The target was an OmpR/PhoB-type domain-containing protein from Eubacteriales.

Target sequence: MRVNLSNSSLQNRYFQEQEEVIQMSGMNEHLLNFKGLMIDEVQRVIIRENQEIELTYTEFEILKLFAKHPGIVFSKEQIYDIVWKESYSGDYNIVMSHIRNIREKIEDNPSKPSYIQTVWGVGYRFNKNLIA

Starting minibinder sequence: NLEEAIEDFEEALEKFNKYREEFEEALERYRRNPGDRGAKRQLDIALMNLMEAAYRLEAAARRLERAIRQQ

Computed backbone of the complex, before any changes:
Amino acid sequence: MRVNLSNSSLQNRYFQEQEEVIQMSGMNEHLLNFKGLMIDEVQRVIIRENQEIELTYTEFEILKLFAKHPGIVFSKEQIYDIVWKESYSGDYNIVMSHIRNIREKIEDNPSKPSYIQTVWGVGYRFNKNLIA
Amino acid sequence: NLEEAIEDFEEALEKFNKYREEFEEALERYRRNPGDRGAKRQLDIALMNLMEAAYRLEAAARRLERAIRQQ
Repeated sequence: MRVNLSNSSLQNRYFQEQEEVIQMSGMNEHLLNFKGLMIDEVQRVIIRENQEIELTYTEFEILKLFAKHPGIVFSKEQIYDIVWKESYSGDYNIVMSHIRNIREKIEDNPSKPSYIQTVWGVGYRFNKNLIA
Repeated sequence: NLEEAIEDFEEALEKFNKYREEFEEALERYRRNPGDRGAKRQLDIALMNLMEAAYRLEAAARRLERAIRQQ
């Protein structure tokens, strides 16, 4: 308990004020907050309902791309070009496979995904209605 | 629960059947005119949709299996 330390009221107030400052500073642009999901771009940490989720390097880059552009539709070719930093080779499975793996890790029901949505015939987008 | 898992599976199956039919139409169009860039593009799109629907159906089936096992 630093809130519990020598129990001076001044020390307790100091810690409360520091906690408030930390909460406000946590509003910086490297934290992406959504309903039930938080992404820390610097520490590469993903919290899903108070549980840390581990993604591979590529899975994290894909999720980050979507989370930084909620509502924007990306085709599989665009995702490949941005994340792999090279021209799309026509391998239809690689991008879809990574989206599938991400959904298995962050969606409550991967058959009805709420975070990374499919825009049928076009591509994928991050659900902008989940912005916290 | 089991009832929700059944409904989710039925919905995923309906979507799979929709995109299977669209794939079959796109494949037929492509076979009639293989040099048509539009036919090839339509086939590529239809296959992508079918693969997505197949994955969702598999995911729904796994949830249904778990729900049945818990009876």

All structures and outcomes described here were computed, and none was measured experimentally.

## Step 1: Y55E, A59Q and R63T

On the binder's second helix, Y55 lay against target R100 and P110 and hydrogen-bonded to E104, A59 touched target P110 and S111, and R63 met target N109. Together, the mutations were predicted to lower affinity relative to the starting design, which remained the baseline. No reliable pose emerged, although an acid near target E104 may have been unfavorable.

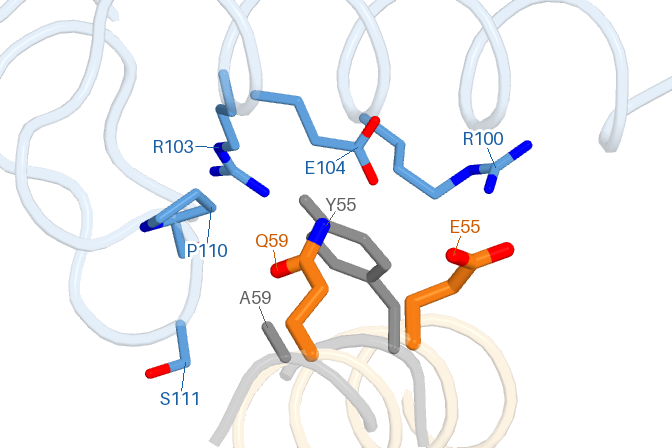
Binder mutations A59Q and Y55E near target R100, E104, P110 and S111, with old side chains in gray, new ones in orange and target residues in blue. Only one of the repeated predictions is pictured each time, with dashes for its possible hydrogen bonds; a bond that most other predictions lack is treated as absent in the text.

## Step 2: N49I

Binder N49, in the second helix, rested against target W120 and hydrogen-bonded to the backbone of G121. Modelling N49I suggested much poorer binding, and it was discarded. The pose was uncertain, but isoleucine's side chain cannot form that hydrogen bond, and its branched shape may have fitted badly.

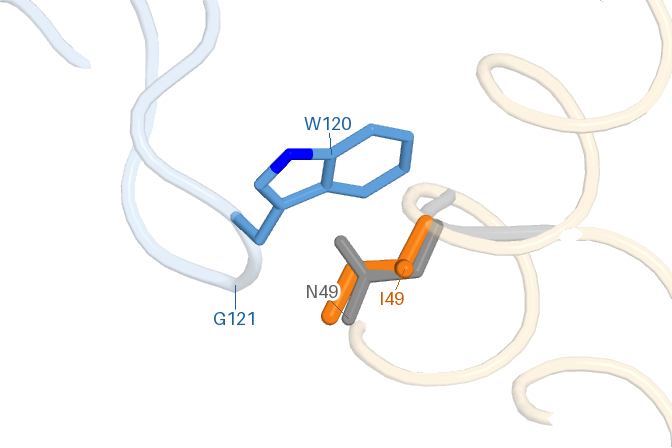
N49I, overlaid on the baseline pose, beside target W120 and G121.

## Step 3: A60E and R63K

Binder A60 grazed target S111, while R63 contacted N109 in the same target loop. With both mutations, the predicted complex was far weaker, and neither was kept. The variant could not be placed with confidence, leaving the cause unresolved.

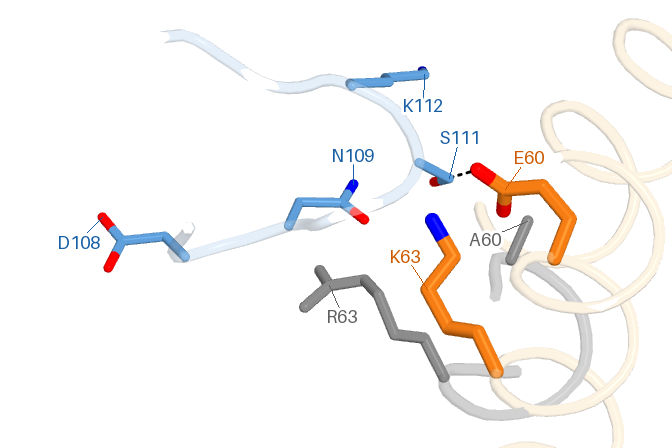
A60E and R63K near target D108, N109, S111 and K112.

## Step 4: Y19H

Y19, on the binder's first helix, leaned on target W120. When Y19H was introduced, predicted binding declined, so tyrosine stayed. Histidine still reached W120, but its smaller, more polar ring perhaps covered the indole less well.

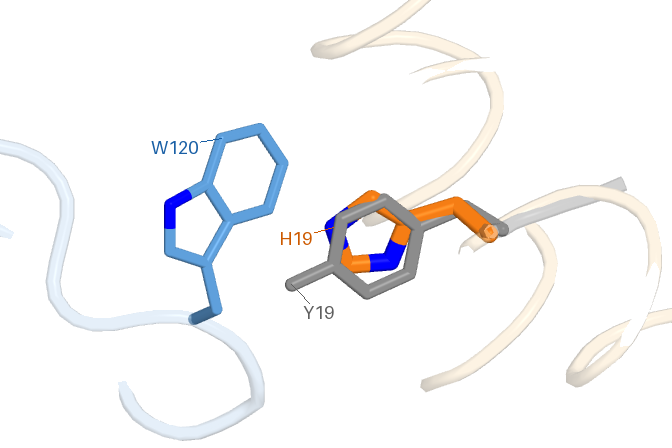
Y19H beside target W120.

## Step 5: I45M and M48V

In the second helix, binder I45 touched target G121, and M48 lay against target K76, M96 and G121. The pair appeared to compromise binding in the model and was dropped. No dependable pose was found; valine may have been too short to replace methionine, though neither mutation was tested alone.

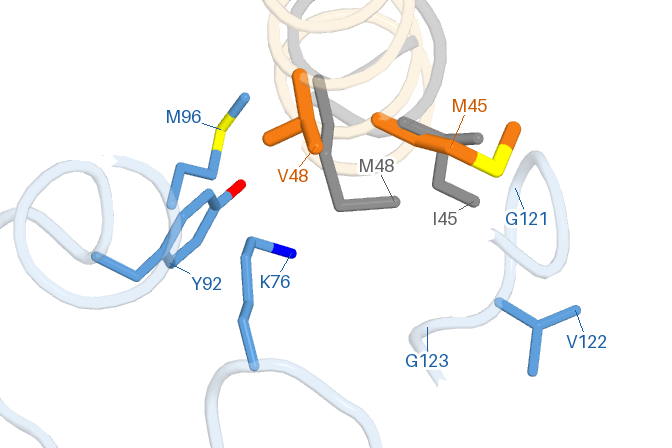
M48V and I45M near target K76, M96 and G121.

## Step 6: E52L

Binder E52 formed a salt bridge with target R103, hydrogen-bonded to T118 and sat against T118 and W120. The E52L variant was predicted to bind far less tightly than the baseline and was rejected. Its placement was uncertain, but leucine can supply neither polar interaction, which probably explained the loss.

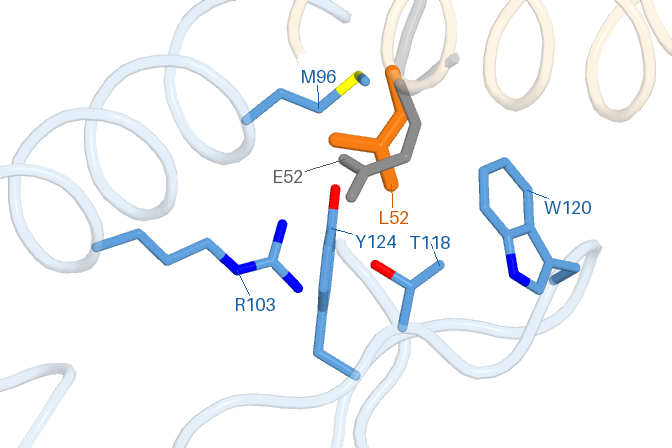
E52L, overlaid on the baseline pose, near target R103, T118 and W120.

## Step 7: D8E and Y19H

On the first helix, binder D8 hydrogen-bonded to target N109 and paired with K112, while Y19 contacted target W120. The computed result was a large loss of affinity, leaving the baseline unchanged. No trustworthy pose was obtained. Y19H alone had cost less, hinting that the longer acid at position 8 added to the penalty.

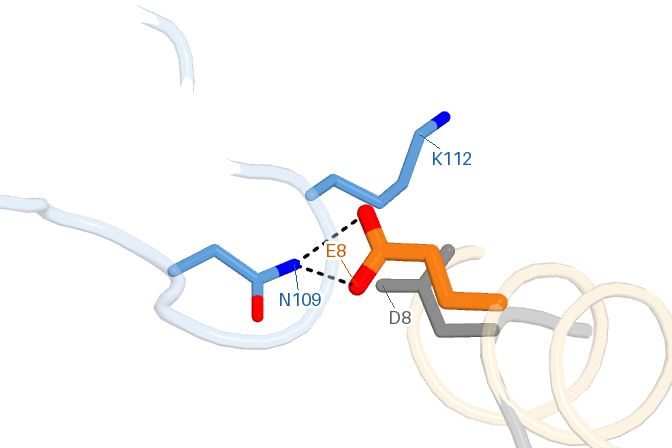
D8E beside target N109 and K112.

## Step 8: M48F

Binder M48 lay between target K76, M96 and G121. Modelling M48F suggested much better binding, and this variant became the baseline. Phenylalanine left K76, retained M96 and G121, and reached target T118, G123 and Y124. Binder E52 also gained a hydrogen bond to Y124. The broad, rigid ring probably filled the space against these target strands better than a flexible methionine.

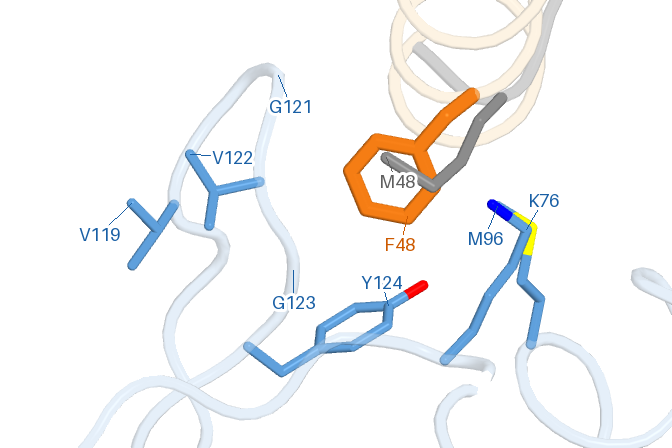
M48F among target K76, M96, G121, G123 and Y124.

## Step 9: K15R and L47D

Binder K15, in the first helix, touched target W120, whereas L47, in the second, had no consistent target contact. With both mutations, the predicted complex was tighter, and both were carried forward. R15 stayed against W120, D47 brushed target K76 and N93, and binder E52 settled against target Y124. Arginine stacking on the indole or an acid near K76 could have helped, but their effects were not separated.

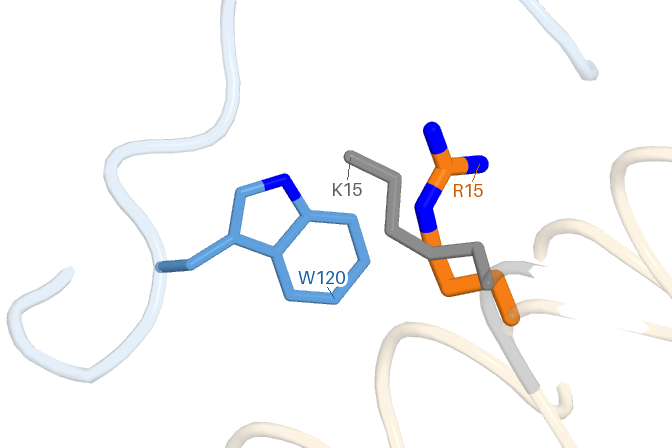
K15R beside target W120.

## Step 10: R15M, R56L and R63L

Binder R15 contacted target W120, and R63 met target N109. R56 lay against target S111, P113 and W120 and hydrogen-bonded to T118 and the S111 backbone, but sat near the positive R103. With these mutations, predicted binding improved, giving a new baseline.

M15 and L63 kept the same partners. L56 preserved the packing without the hydrogen bonds, and binder F48 lost touch with target T118. Relief of repulsion from R103 and a more hydrophobic cover for W120 plausibly outweighed these losses, although no mutation could be credited individually.

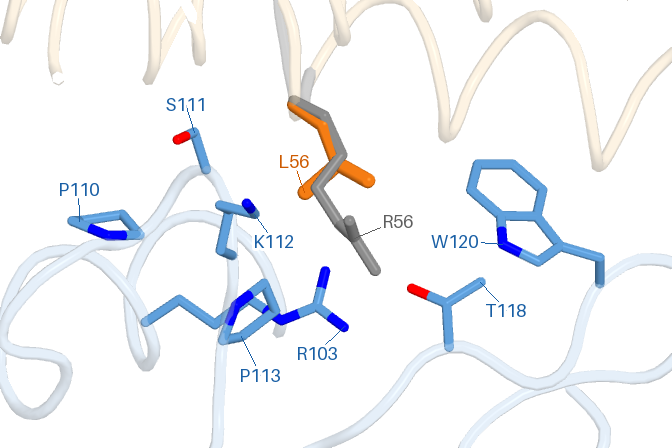
R56L near target R103, S111, P113, T118 and W120.

## Step 11: N49H

Binder N49 still contacted target W120 and hydrogen-bonded to the G121 backbone. In the model, N49H appeared to compromise binding severely, and it was not retained. Histidine kept both interactions, and binder Y55 regained its bond to target E104. However, binder F48, A53 and Y55 lost contact with target G121, W120 and M96, respectively. Considered with N49I, this suggested that the site required asparagine's compact shape, since hydrogen bonding alone was insufficient.

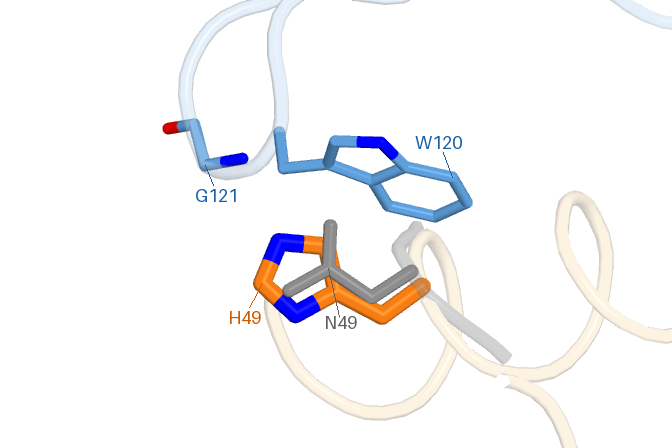
N49H beside target W120 and G121.

## Step 12: A53W, Y55M and R62D

Binder A53 touched target W120, and Y55 covered target M96, S97 and R100. R62 formed a salt bridge with target E104 while lying near R100. The variant was predicted to bind less tightly than the baseline and was set aside.

M55 kept M96 and R100, and D62 paired with R100 but approached the negative E104, exchanging one repulsion for another. W53 contacted W120 while binder M15 and Y19 no longer did, suggesting that its bulk displaced them.

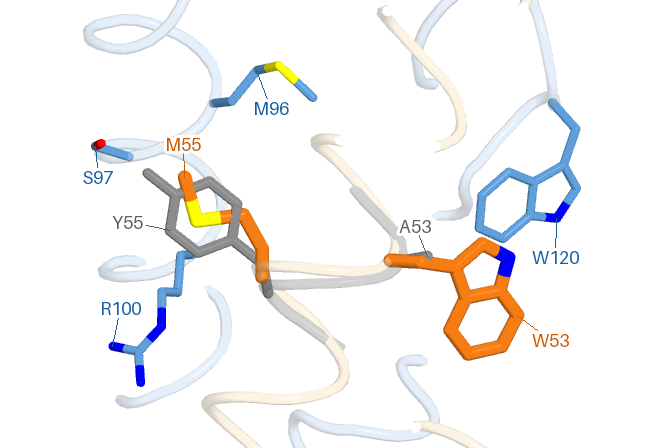
Y55M and A53W near target M96, S97, R100 and W120.

## Step 13: F48P, N49L and Y55E

Binder F48 lay against target M96, G121, G123 and Y124, N49 engaged target W120 and G121, and Y55 spanned target M96, S97 and R100. The calculations indicated a large loss of affinity, and the baseline stood.

P48 only skimmed target K76, and L49 kept W120 without the backbone hydrogen bond. E55 paired with R100, but binder E58 lost its own salt bridge to that residue. Removing the aromatic ring at 48 probably contributed, as might proline's tendency to distort helices.

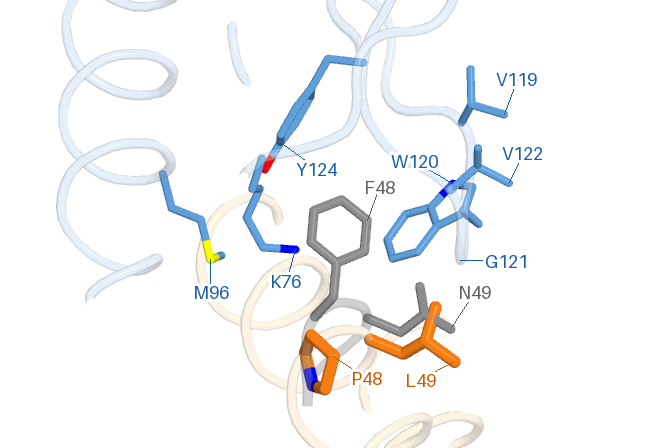
F48P and N49L near target K76, M96, W120, G121 and Y124.

## Step 14: Y55D, L56A and A59V

Binder Y55 covered target M96, S97 and R100, L56 met target S111, P113 and W120, and A59 touched target P110 and S111. Modelling the combination suggested poorer binding, so it was dropped. V59 retained alanine's partners, but D55 and A56 made only glancing contact with R100 and S111, respectively. The shorter side chains probably left this surface underpacked.

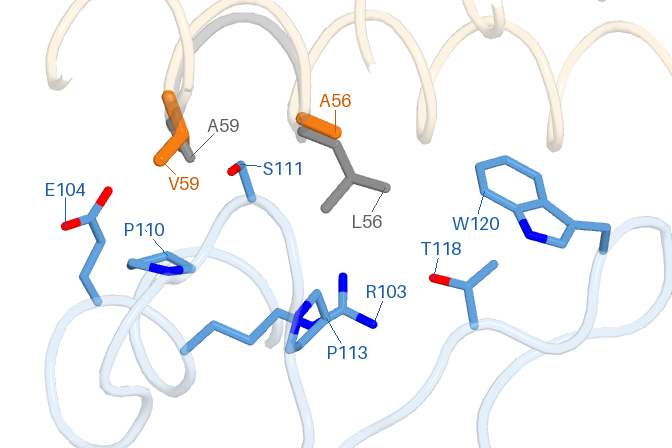
L56A and A59V near target P110, S111, P113 and W120.

## Step 15: Y19F, A60L and R66Q

Binder Y19 rested on target W120, while A60 and R66 lightly touched target S111 and E104, respectively. With these mutations, the predicted complex was far weaker, and none was adopted.

F19 kept W120, L60 pressed against S111, and Q66 made no lasting contact. Binder D8 lost its hydrogen bond to target N109, E11 its salt bridge to target K112, and L56 its contact with target P113. A larger residue at 60 may have pushed this loop away, consistent with step 3, but neither step isolated that position.

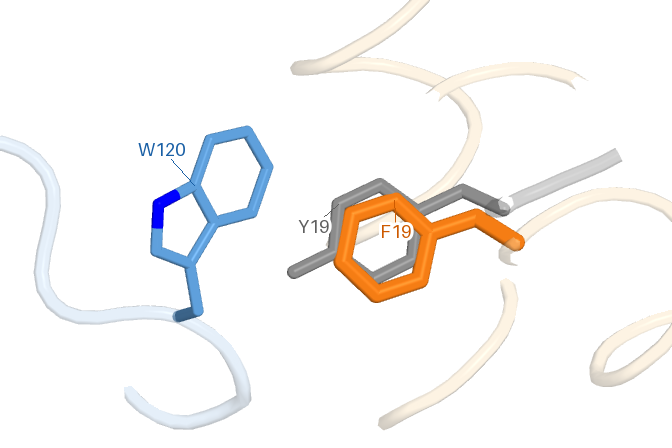
Y19F beside target W120.

## Step 16: M51T and Y55I

Binder M51 contacted target N93 and M96, and Y55 covered target M96, S97 and R100. When both mutations were introduced, predicted binding held roughly steady, and the baseline was retained. T51 kept M96, I55 kept M96 and R100, and binder R62 no longer lay near R100. The lost contacts with N93 and S97 were perhaps dispensable, or offset by reduced repulsion.

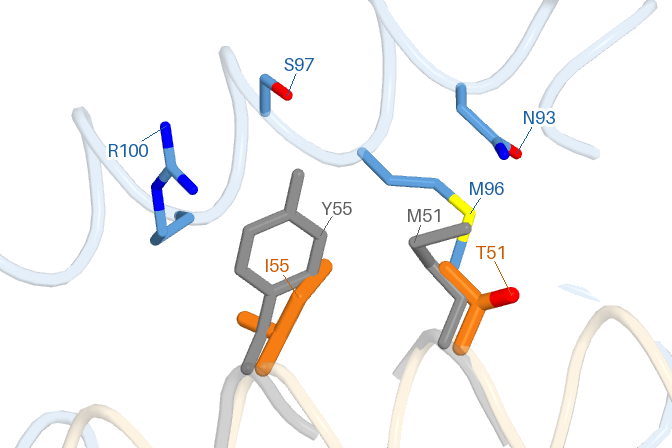
Y55I and M51T near target N93, M96, S97 and R100.

## What the predictions favored

The best design was the baseline established in step 10, carrying K15M, L47D, M48F, R56L and R63L. It had a confidently modelled interface and was predicted to bind far better than the starting design.

Final sequence: NLEEAIEDFEEALEMFNKYREEFEEALERYRRNPGDRGAKRQLDIADFNLMEAAYLLEAAARLLERAIRQQ

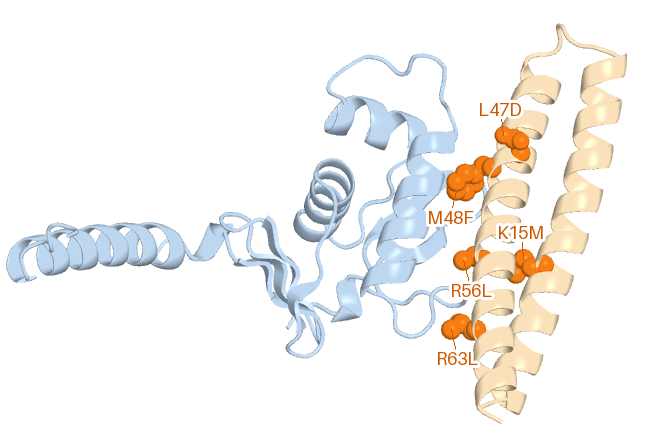
The final complex, with the target in pale blue, the binder in pale orange and side chains that differ from the start as orange spheres.

The predictions most clearly favored three binder residues: phenylalanine at 48 against target M96, G121, G123 and Y124; asparagine at 49 bonding to the G121 backbone; and glutamate at 52 engaging R103, T118 and Y124. Around target W120, they favored tyrosine over histidine at 19 and, on evidence from combined mutations, methionine at 15, alanine at 53 and leucine at 56. Binder D8 and E11 supplied negative charge for target K112, as E58 did for R100, while positions 51 and 55 tolerated smaller, uncharged residues together.

The models argued against replacing binder N49 or removing the charge of E52. More tentatively, they disfavored valine or proline at 48, acids at 55, larger side chains at 53 or 60, and a positive charge at 56 beside target R103.